# Tuning a minibinder against a Bifidobacterium DUF4391 protein

The surface in question belongs to a DUF4391 domain-containing protein from Bifidobacterium. It takes in the start of the chain, a few strands, one side of a helix and the neighboring loops.

Target sequence: MNEIESITMLALARSANTGLADGKLIPEVLIIGLKLTAKSTEIPSEVIELIAGQRKSGIVFSCVREVPFEGRTREECAFAVRRAQPGRAGHTLIYHVYAGDWQPAGECQLELTGSTIDELWASLCSQAILGTTDFENLDARIVQHGEIARLEADVDKLTRDHQRAKNPAQRNEIYAKLHKAKTQLAQMREV

Starting binder, 65 residues: MRYVIIIRSADGYLVIIFDDDGDDITMTVYKASSLEEAKEIARRLGGVSEFSDDDDGRIVVVVER

The two are predicted to dock like this:
């Protein structure tokens, strides 16, 4: 369904070529460019799962799309990674594809930070998902970020549903749900 | 180690060959107009002898050393 125009190896980072210490979790980091076709505007999660699932490398995908902008087109970039979801010790790891927001391509950059290959990977995941090089408590912060995004989507949907509801009882029910979602969102943002 | 991946593209298929020789990783991409052509590329240039499929019609083959 999602279609890729081109795939490019952009970078390889290993201890030998970066001067960073070896990691314990991964042997290297790759940056792979995915140019989307004109008909594709979403992160190609299935392609990312397929490519990243073949090796233990850390892989940052730089996804590029062209979208209409002010009577022309512009290139936009979003970073995506496949990363193990935080979970119970001793259980089989479950992986997800995480992605950041689409931005004008000229504003998309990754910084190479960290003292080890593992730290470089953690920093790059934080940059892709959270927009910061700070990877302290990364997995907990990814979970919180996802819950905030889910609640934001719920609020948006409920707002539209409330505006479109014609039945007074239905409008009141939706309003109650909307209020609850907004309260939960405010509480999560206070942390 | 070598991985060969076939995926659906806009006008056909992409055959992606990853080679890791221990010093460097190279990625070569070929275009094919049909699945049969993609498989032939995987055989001839990727060294694939057998294919495995997933349910989405995407093909992943590991050619190990």
């Amino acid at each position: 369904m999602n279609e890729i125009e081109s795939i490019t190896m952009l970078a390889l980072a290993r201890s030998a070529n970066t001067g960073l210490a070896d990691g314990k979790l991964i042997p290297e980091v790759l940056i792979i460019g995915l140019k989307l076709t004109a008909k594709s505007t979403e992160i190609p999660s299935e392609v990312i799962e397929l490519i990243a699932g073949q090796r233990k490398s850390g892989i940052v995908f730089s996804c590029v799309r062209e979208v209409p902008f002010e009577g022309r087109t512009r290139e936009e970039c979003a970073f995506a990674v496949r990363r193990a979801q935080p979970g119970r010790a001793g259980h089989t790891l479950i992986y997800h594809v995480y992605a950041g927001d689409w931005q004008p391509a000229g504003e998309c950059q990754l910084e190479l930070t960290g003292s080890t290959i593992d730290e470089l990977w953690a920093s790059l995941c934080s940059q892709a998902i959270l927009g910061t090089t700070d990877f302290e408590n990364l997995d907990a912060r990814i979970v919180q970020h996802g819950e905030i995004a889910r609640l934001e989507a719920d609020v948006d949907k409920l707002t539209r549903d409330h505006q479109r509801a014609k039945n007074p009882a239905q409008r009141n029910e939706i309003y109650a749900k909307l209020h609850k979602a907004k309260t939960q969102l405010a509480q999560m943002r206070e942390v | 180690m070598r991985y060969v991946i076939i995926i659906r593209s806009a006008d056909g298929y992409l055959v992606i060959i990853f080679d890791d020789d221990g010093d460097d990783i190279t990625m070569t991409v070929y275009k094919a107009s049909s699945l049969e052509e993609a498989k032939e590329i995987a055989r001839r240039l990727g060294g694939v002898s057998e294919f495995s499929d997933d349910d989405d019609g995407r093909i992943v083959v590991v050619v190990e050393r």

Every structure and outcome here is computed, and none comes from an assay. Each design mutates the incumbent, the best binder so far, and is compared with it. The first incumbent is the starting binder, which has no reliably predicted position on the target.

## 1. Does I to Y at position 7 give the target a stronger partner?

No, it is predicted to be about equivalent, so the incumbent stays. Neither version of the binder's first strand yields a dependable pose, leaving no contacts to compare.

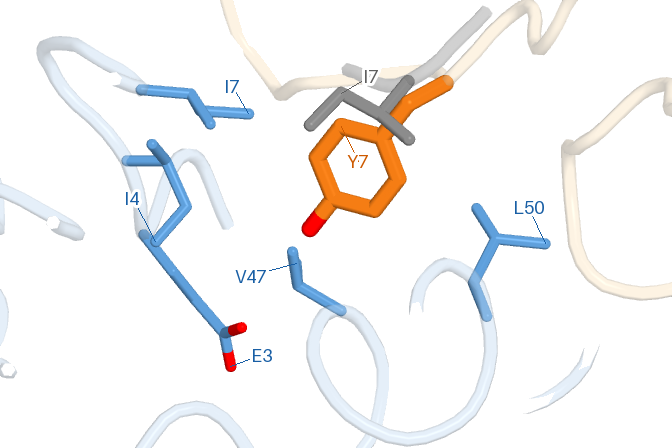
I to Y at position 7 with target I4, V47 and L50, showing the old side chain in gray, the new in orange and target residues in blue. Only one of the repeated predictions is pictured each time, with dashes for its possible hydrogen bonds; the description keeps to bonds found in a majority of the models.

## 2. Are I to E at position 5 and I to M at position 25 likely to strengthen binding?

No, they probably weaken it. Placing a charge on the binder's first strand may be costly, but the mutations arrive together and the pose remains uncertain.

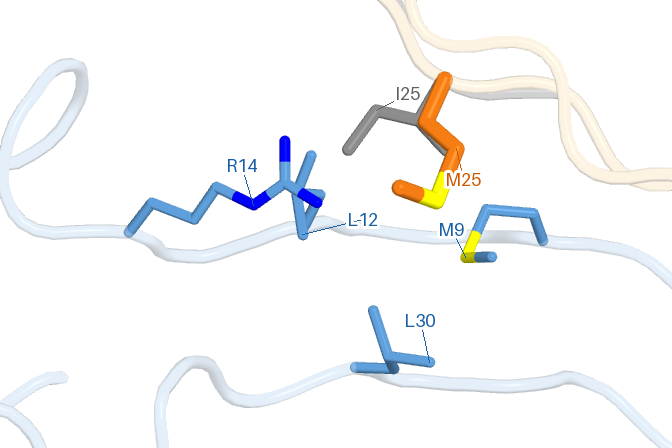
I to M at position 25 with target M9, L12 and L30, the old binder laid onto the new pose.

## 3. Does F to N at position 18 disrupt association with the target?

Yes, disruption is predicted. The binder's second strand trades an aromatic ring for a small polar amide. With neither version convincingly docked, contacts cannot explain the loss.

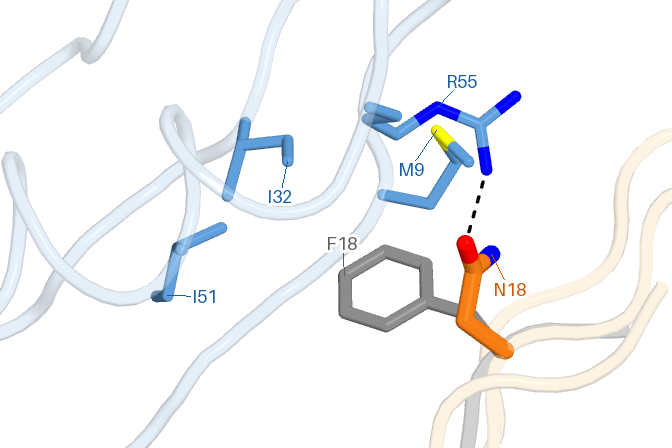
F to N at position 18 with target I32, I51 and R55.

## 4. Do I to L at position 25 and L to E at position 45 make a stronger partner?

Yes, a stronger one is predicted, and it becomes the incumbent. A credible pose appears, with binder L25, on the third strand, against target L12, L30 and R55. Binder E45 sits in the helix and makes no consistent target contact. Leucine's fit is a tempting explanation, but E45 could help indirectly.

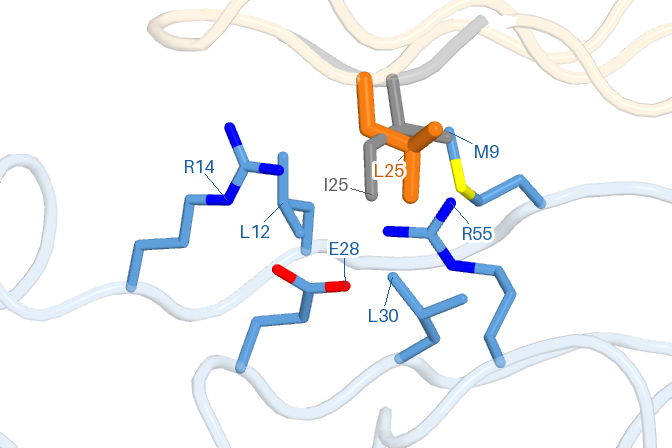
I to L at position 25 with target L12, L30 and R55.

## 5. Is R to M at position 58 likely to strengthen binding?

No, it probably weakens it. From the binder's fourth strand, R58 rests against target E46 and L50 and forms a salt bridge with E46. Methionine cannot supply that charge, which may be why the pose becomes uncertain.

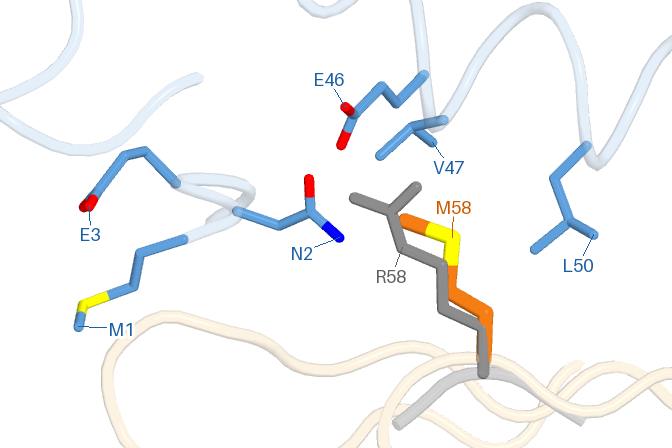
R to M at position 58 with target E46 and L50.

## 6. Do F to Y at position 18, M to L at position 27 and R to N at position 58 disrupt association?

Yes, the model predicts disruption and no longer settles on a pose. Three contact points change at once: binder F18 on target I32 and I51, binder M27 on target I7, T8 and M9, and the salt bridge from binder R58. Any could be responsible.

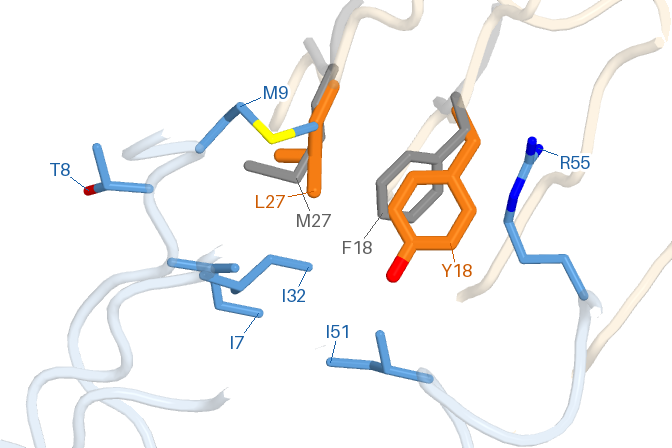
M to L at position 27 and F to Y at position 18 with target I7, T8, M9, I32 and I51.

## 7. Does L to N at position 25 give the target a stronger partner?

No, a far weaker one is predicted, with no reliable pose. Asparagine is close to leucine in size but polar, so the patch formed by target L12, L30 and R55 seems to need a hydrophobic side chain.

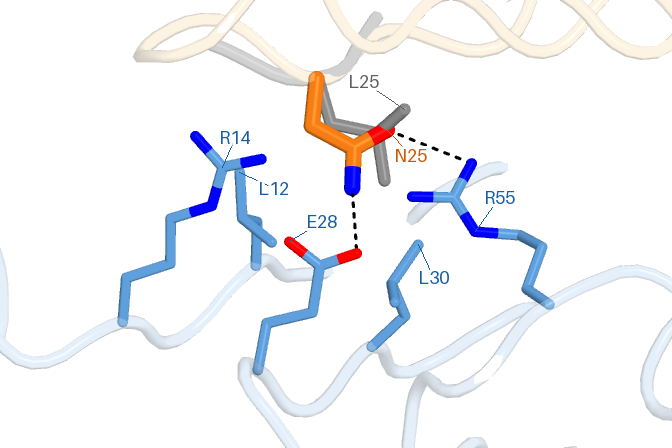
L to N at position 25 with target L12, L30 and R55.

## 8. Is S to N at position 9 likely to strengthen binding?

Yes, likely by a wide margin, making this the incumbent. Binder S9, on the first strand, only grazes target N2 and I4. The longer asparagine lies against I4 and hydrogen bonds to its backbone.

Binder R8 and A10 also gain backbone hydrogen bonds with target N2, and binder I7 meets target I51, though A10 leaves target T37. The amide appears to help anchor the target's N-terminus.

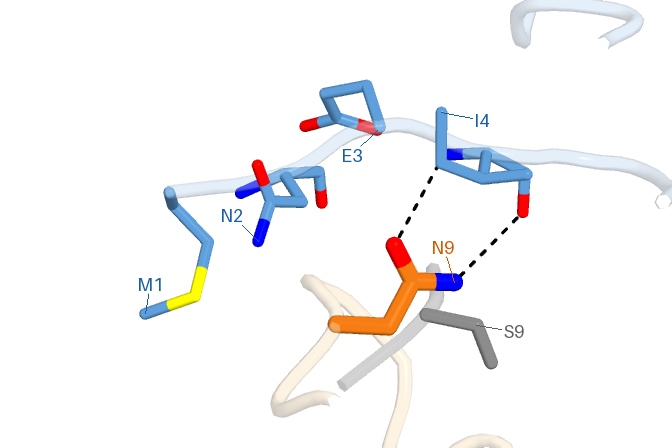
S to N at position 9 with target N2, E3 and I4.

## 9. Do I to S at position 5 and L to Y at position 25 disrupt association?

Yes, severely, in the prediction, and the pose becomes uncertain. Binder I5 covers L50, I51 and Q54 on the target helix, a job for which serine may be too small and polar. Tyrosine may crowd the site binder L25 fills among target M9, L12, L30 and R55. The two effects cannot be separated.

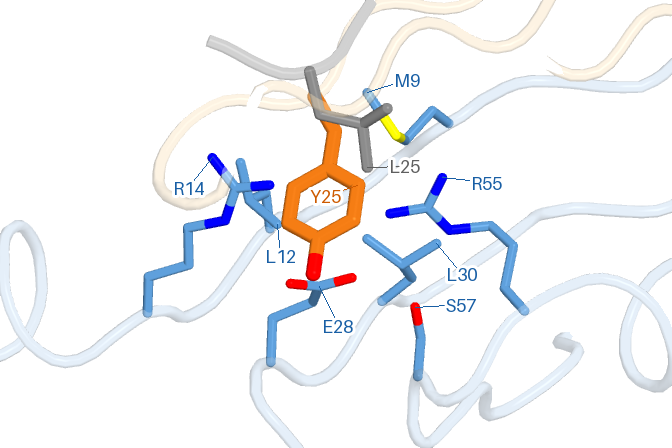
L to Y at position 25 with target M9, L12, L30 and R55, the variant laid onto the earlier pose.

## 10. Does A to P at position 10 give the target a stronger partner?

No, the computed partner is far weaker. This binder loop residue still touches target E3 but loses its backbone hydrogen bond with target N2. Binder R8 also lets go of target M1 and N2, and binder I7 of target I51. Proline's rigid ring and missing backbone NH plausibly upset the pairing.

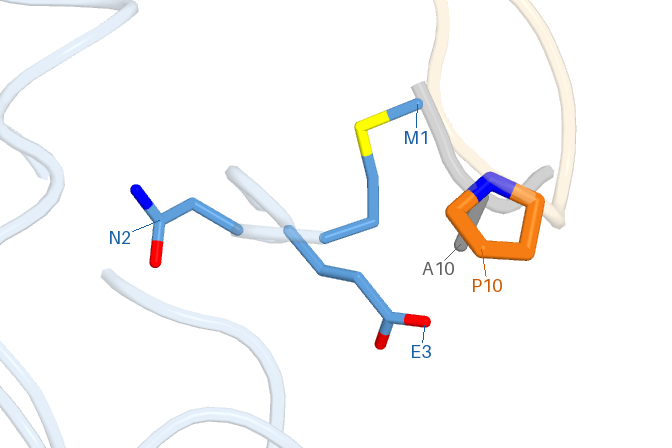
A to P at position 10 with target M1, N2 and E3.

## 11. Is V to R at position 29 likely to strengthen binding?

No, it probably weakens it greatly. Binder V29, on the third strand, sits against target I7. A long, charged arginine seems a poor match for that nonpolar contact, and no dependable pose survives.

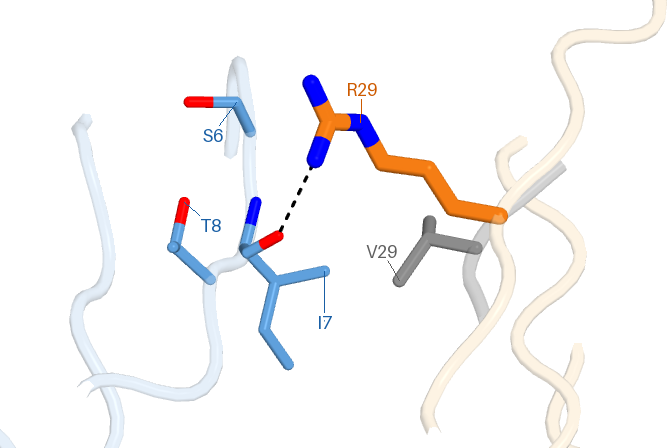
V to R at position 29 with target S6, I7 and T8.

## 12. Does L to F at position 14 disrupt association?

No, association is predicted to improve, and the mutation is kept. On the binder's second strand, phenylalanine retains leucine's contacts with target I4 and I7 and adds S6, suggesting there is room for a broader side chain. Binder N9, L25 and M27 pick up target N2, E28 and I32 respectively, while binder I5 loses target I51.

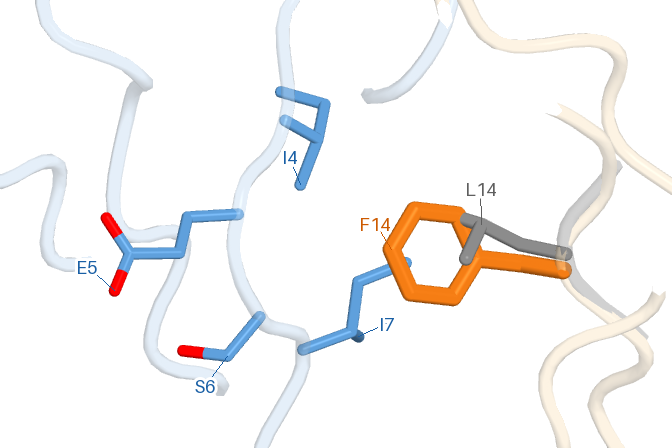
L to F at position 14 with target I4, S6 and I7.

## 13. Do R to Y at position 8 and M to Y at position 27 make a stronger partner?

No, a far weaker one is expected, without a trustworthy pose. Binder R8 touches target M1 and forms a backbone hydrogen bond with N2, while binder M27 spans target I7, T8, M9 and I32. A rigid ring may not fit where flexible methionine does, but either mutation could be the cause.

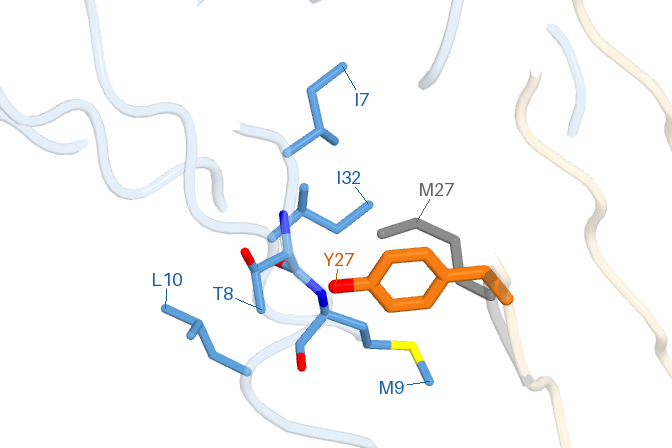
M to Y at position 27 with target I7, T8, M9 and I32, the variant laid onto the earlier pose.

## 14. Are N to Q at position 9, L to F at position 25 and M to K at position 27 likely to strengthen binding?

No, they probably weaken it sharply, and the pose is lost. Glutamine may overshoot the backbone of target I4, phenylalanine may be too bulky beside target L12 and L30, and lysine brings charge to the largely nonpolar patch around target M9. None is tested alone.

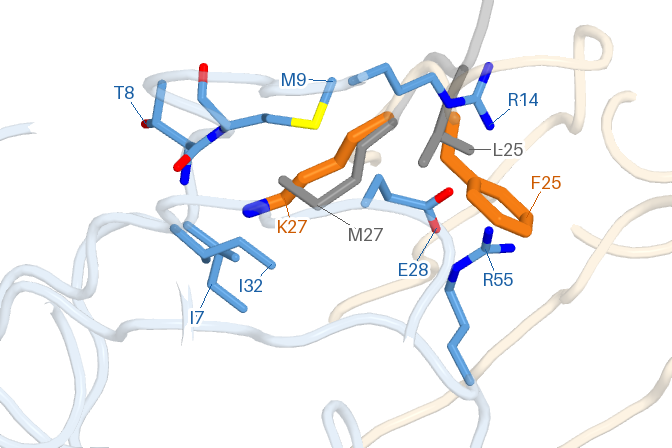
L to F at position 25 and M to K at position 27 with target I7, M9, I32 and R55, the variant laid onto the earlier pose.

## 15. Do Y to T at position 3, I to Y at position 7 and D to E at position 20 disrupt association?

No, the model favors association, and all three enter the incumbent. Binder T3 only brushes target Q54, where tyrosine lay against it. Binder Y7 keeps target V47 and L50 but drops I51. Binder E20, like aspartate before it, forms salt bridges with target R14 and R55 while sitting near the like-charged E28.

Binder D23 gains a backbone hydrogen bond with target R14, while binder R8 and N9 lose contacts with target N2. These shifts don't clearly explain the gain. Tyrosine at position 7 made little difference in design 1, but that binder had no settled pose.

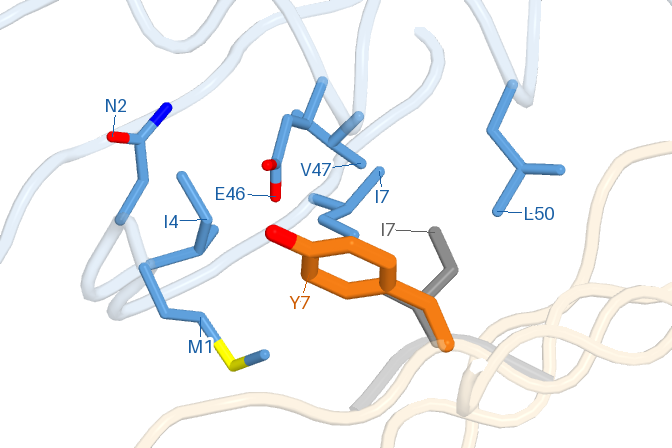
I to Y at position 7 with target E46, V47 and L50.

## 16. Does I to N at position 16 give the target a stronger partner?

No, a far weaker one is predicted, and its placement is uncertain. From the binder's second strand, I16 bridges target I7 and I51. Burying a polar amide between two isoleucines is probably expensive.

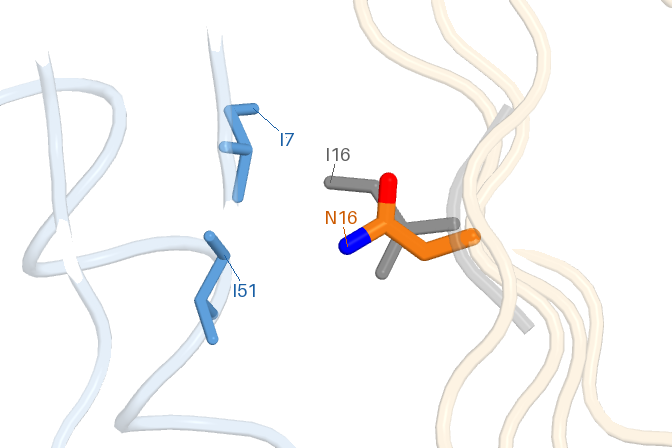
I to N at position 16 with target I7 and I51, the variant laid onto the earlier pose.

## 17. Is F to D at position 18 likely to strengthen binding?

No, it probably weakens it. Binder F18 lies against target I51 and R55, whereas aspartate forms a salt bridge with R55 but abandons I51. Binder I16 and M27 also lose target I7, and M27 loses T8, although binder T3 settles onto target Q54. The new charge pair apparently cannot repay the lost packing.

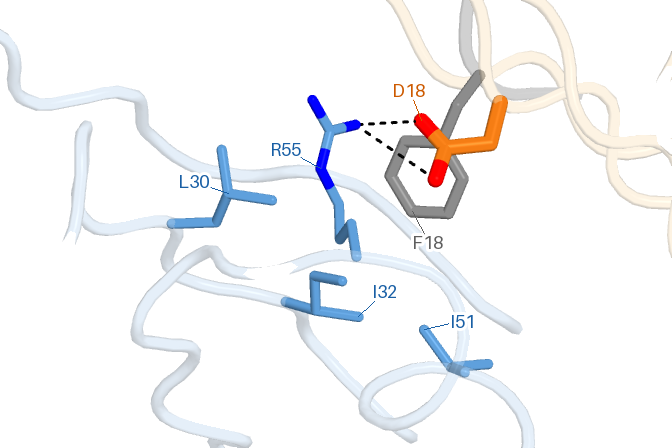
F to D at position 18 with target I51 and R55.

## What this target wants from a binder

Design 15 is the best overall, with a confidently modelled interface and far better predicted binding than the start.

Final binder: MRTVIIYRNADGYFVIIFDEDGDDLTMTVYKASSLEEAKEIARREGGVSEFSDDDDGRIVVVVER

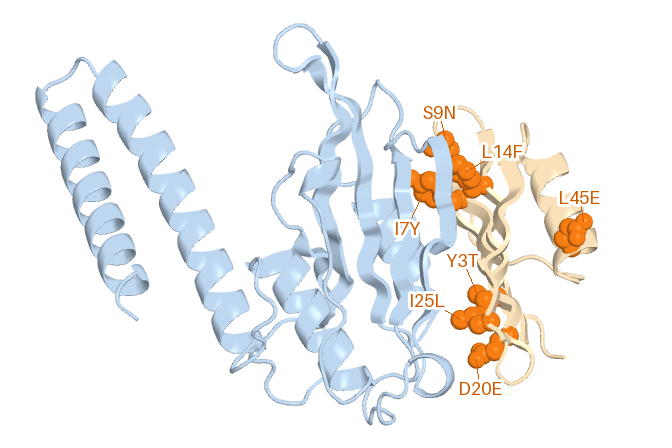
The final complex, with the target in pale blue, the binder in pale orange and side chains that differ from the start as orange spheres.

The predictions favor a hydrophobic sheet face. Binder I16 and F18 cover target I51, while F14, I16, M27 and V29 gather around target I7. Binder L25 fills the patch at target L12 and L30, and I5 and Y7 lie along the target helix.

Around that core, they favor well-placed polar groups. Asparagine at binder position 9 reaches the backbone of target I4, and an acid at position 20 pairs with target R14 and R55. Arginine is preferred at position 58, although its salt bridge with target E46 is absent from the final model.

The predictions argue against proline at binder position 10 and against polar or charged replacements at 16, 18, 25 and 29, even one that gains a salt bridge. Aromatic rings at 25 and 27, polar residues at 5 and lysine at 27 also look risky, though these are tested only alongside other mutations.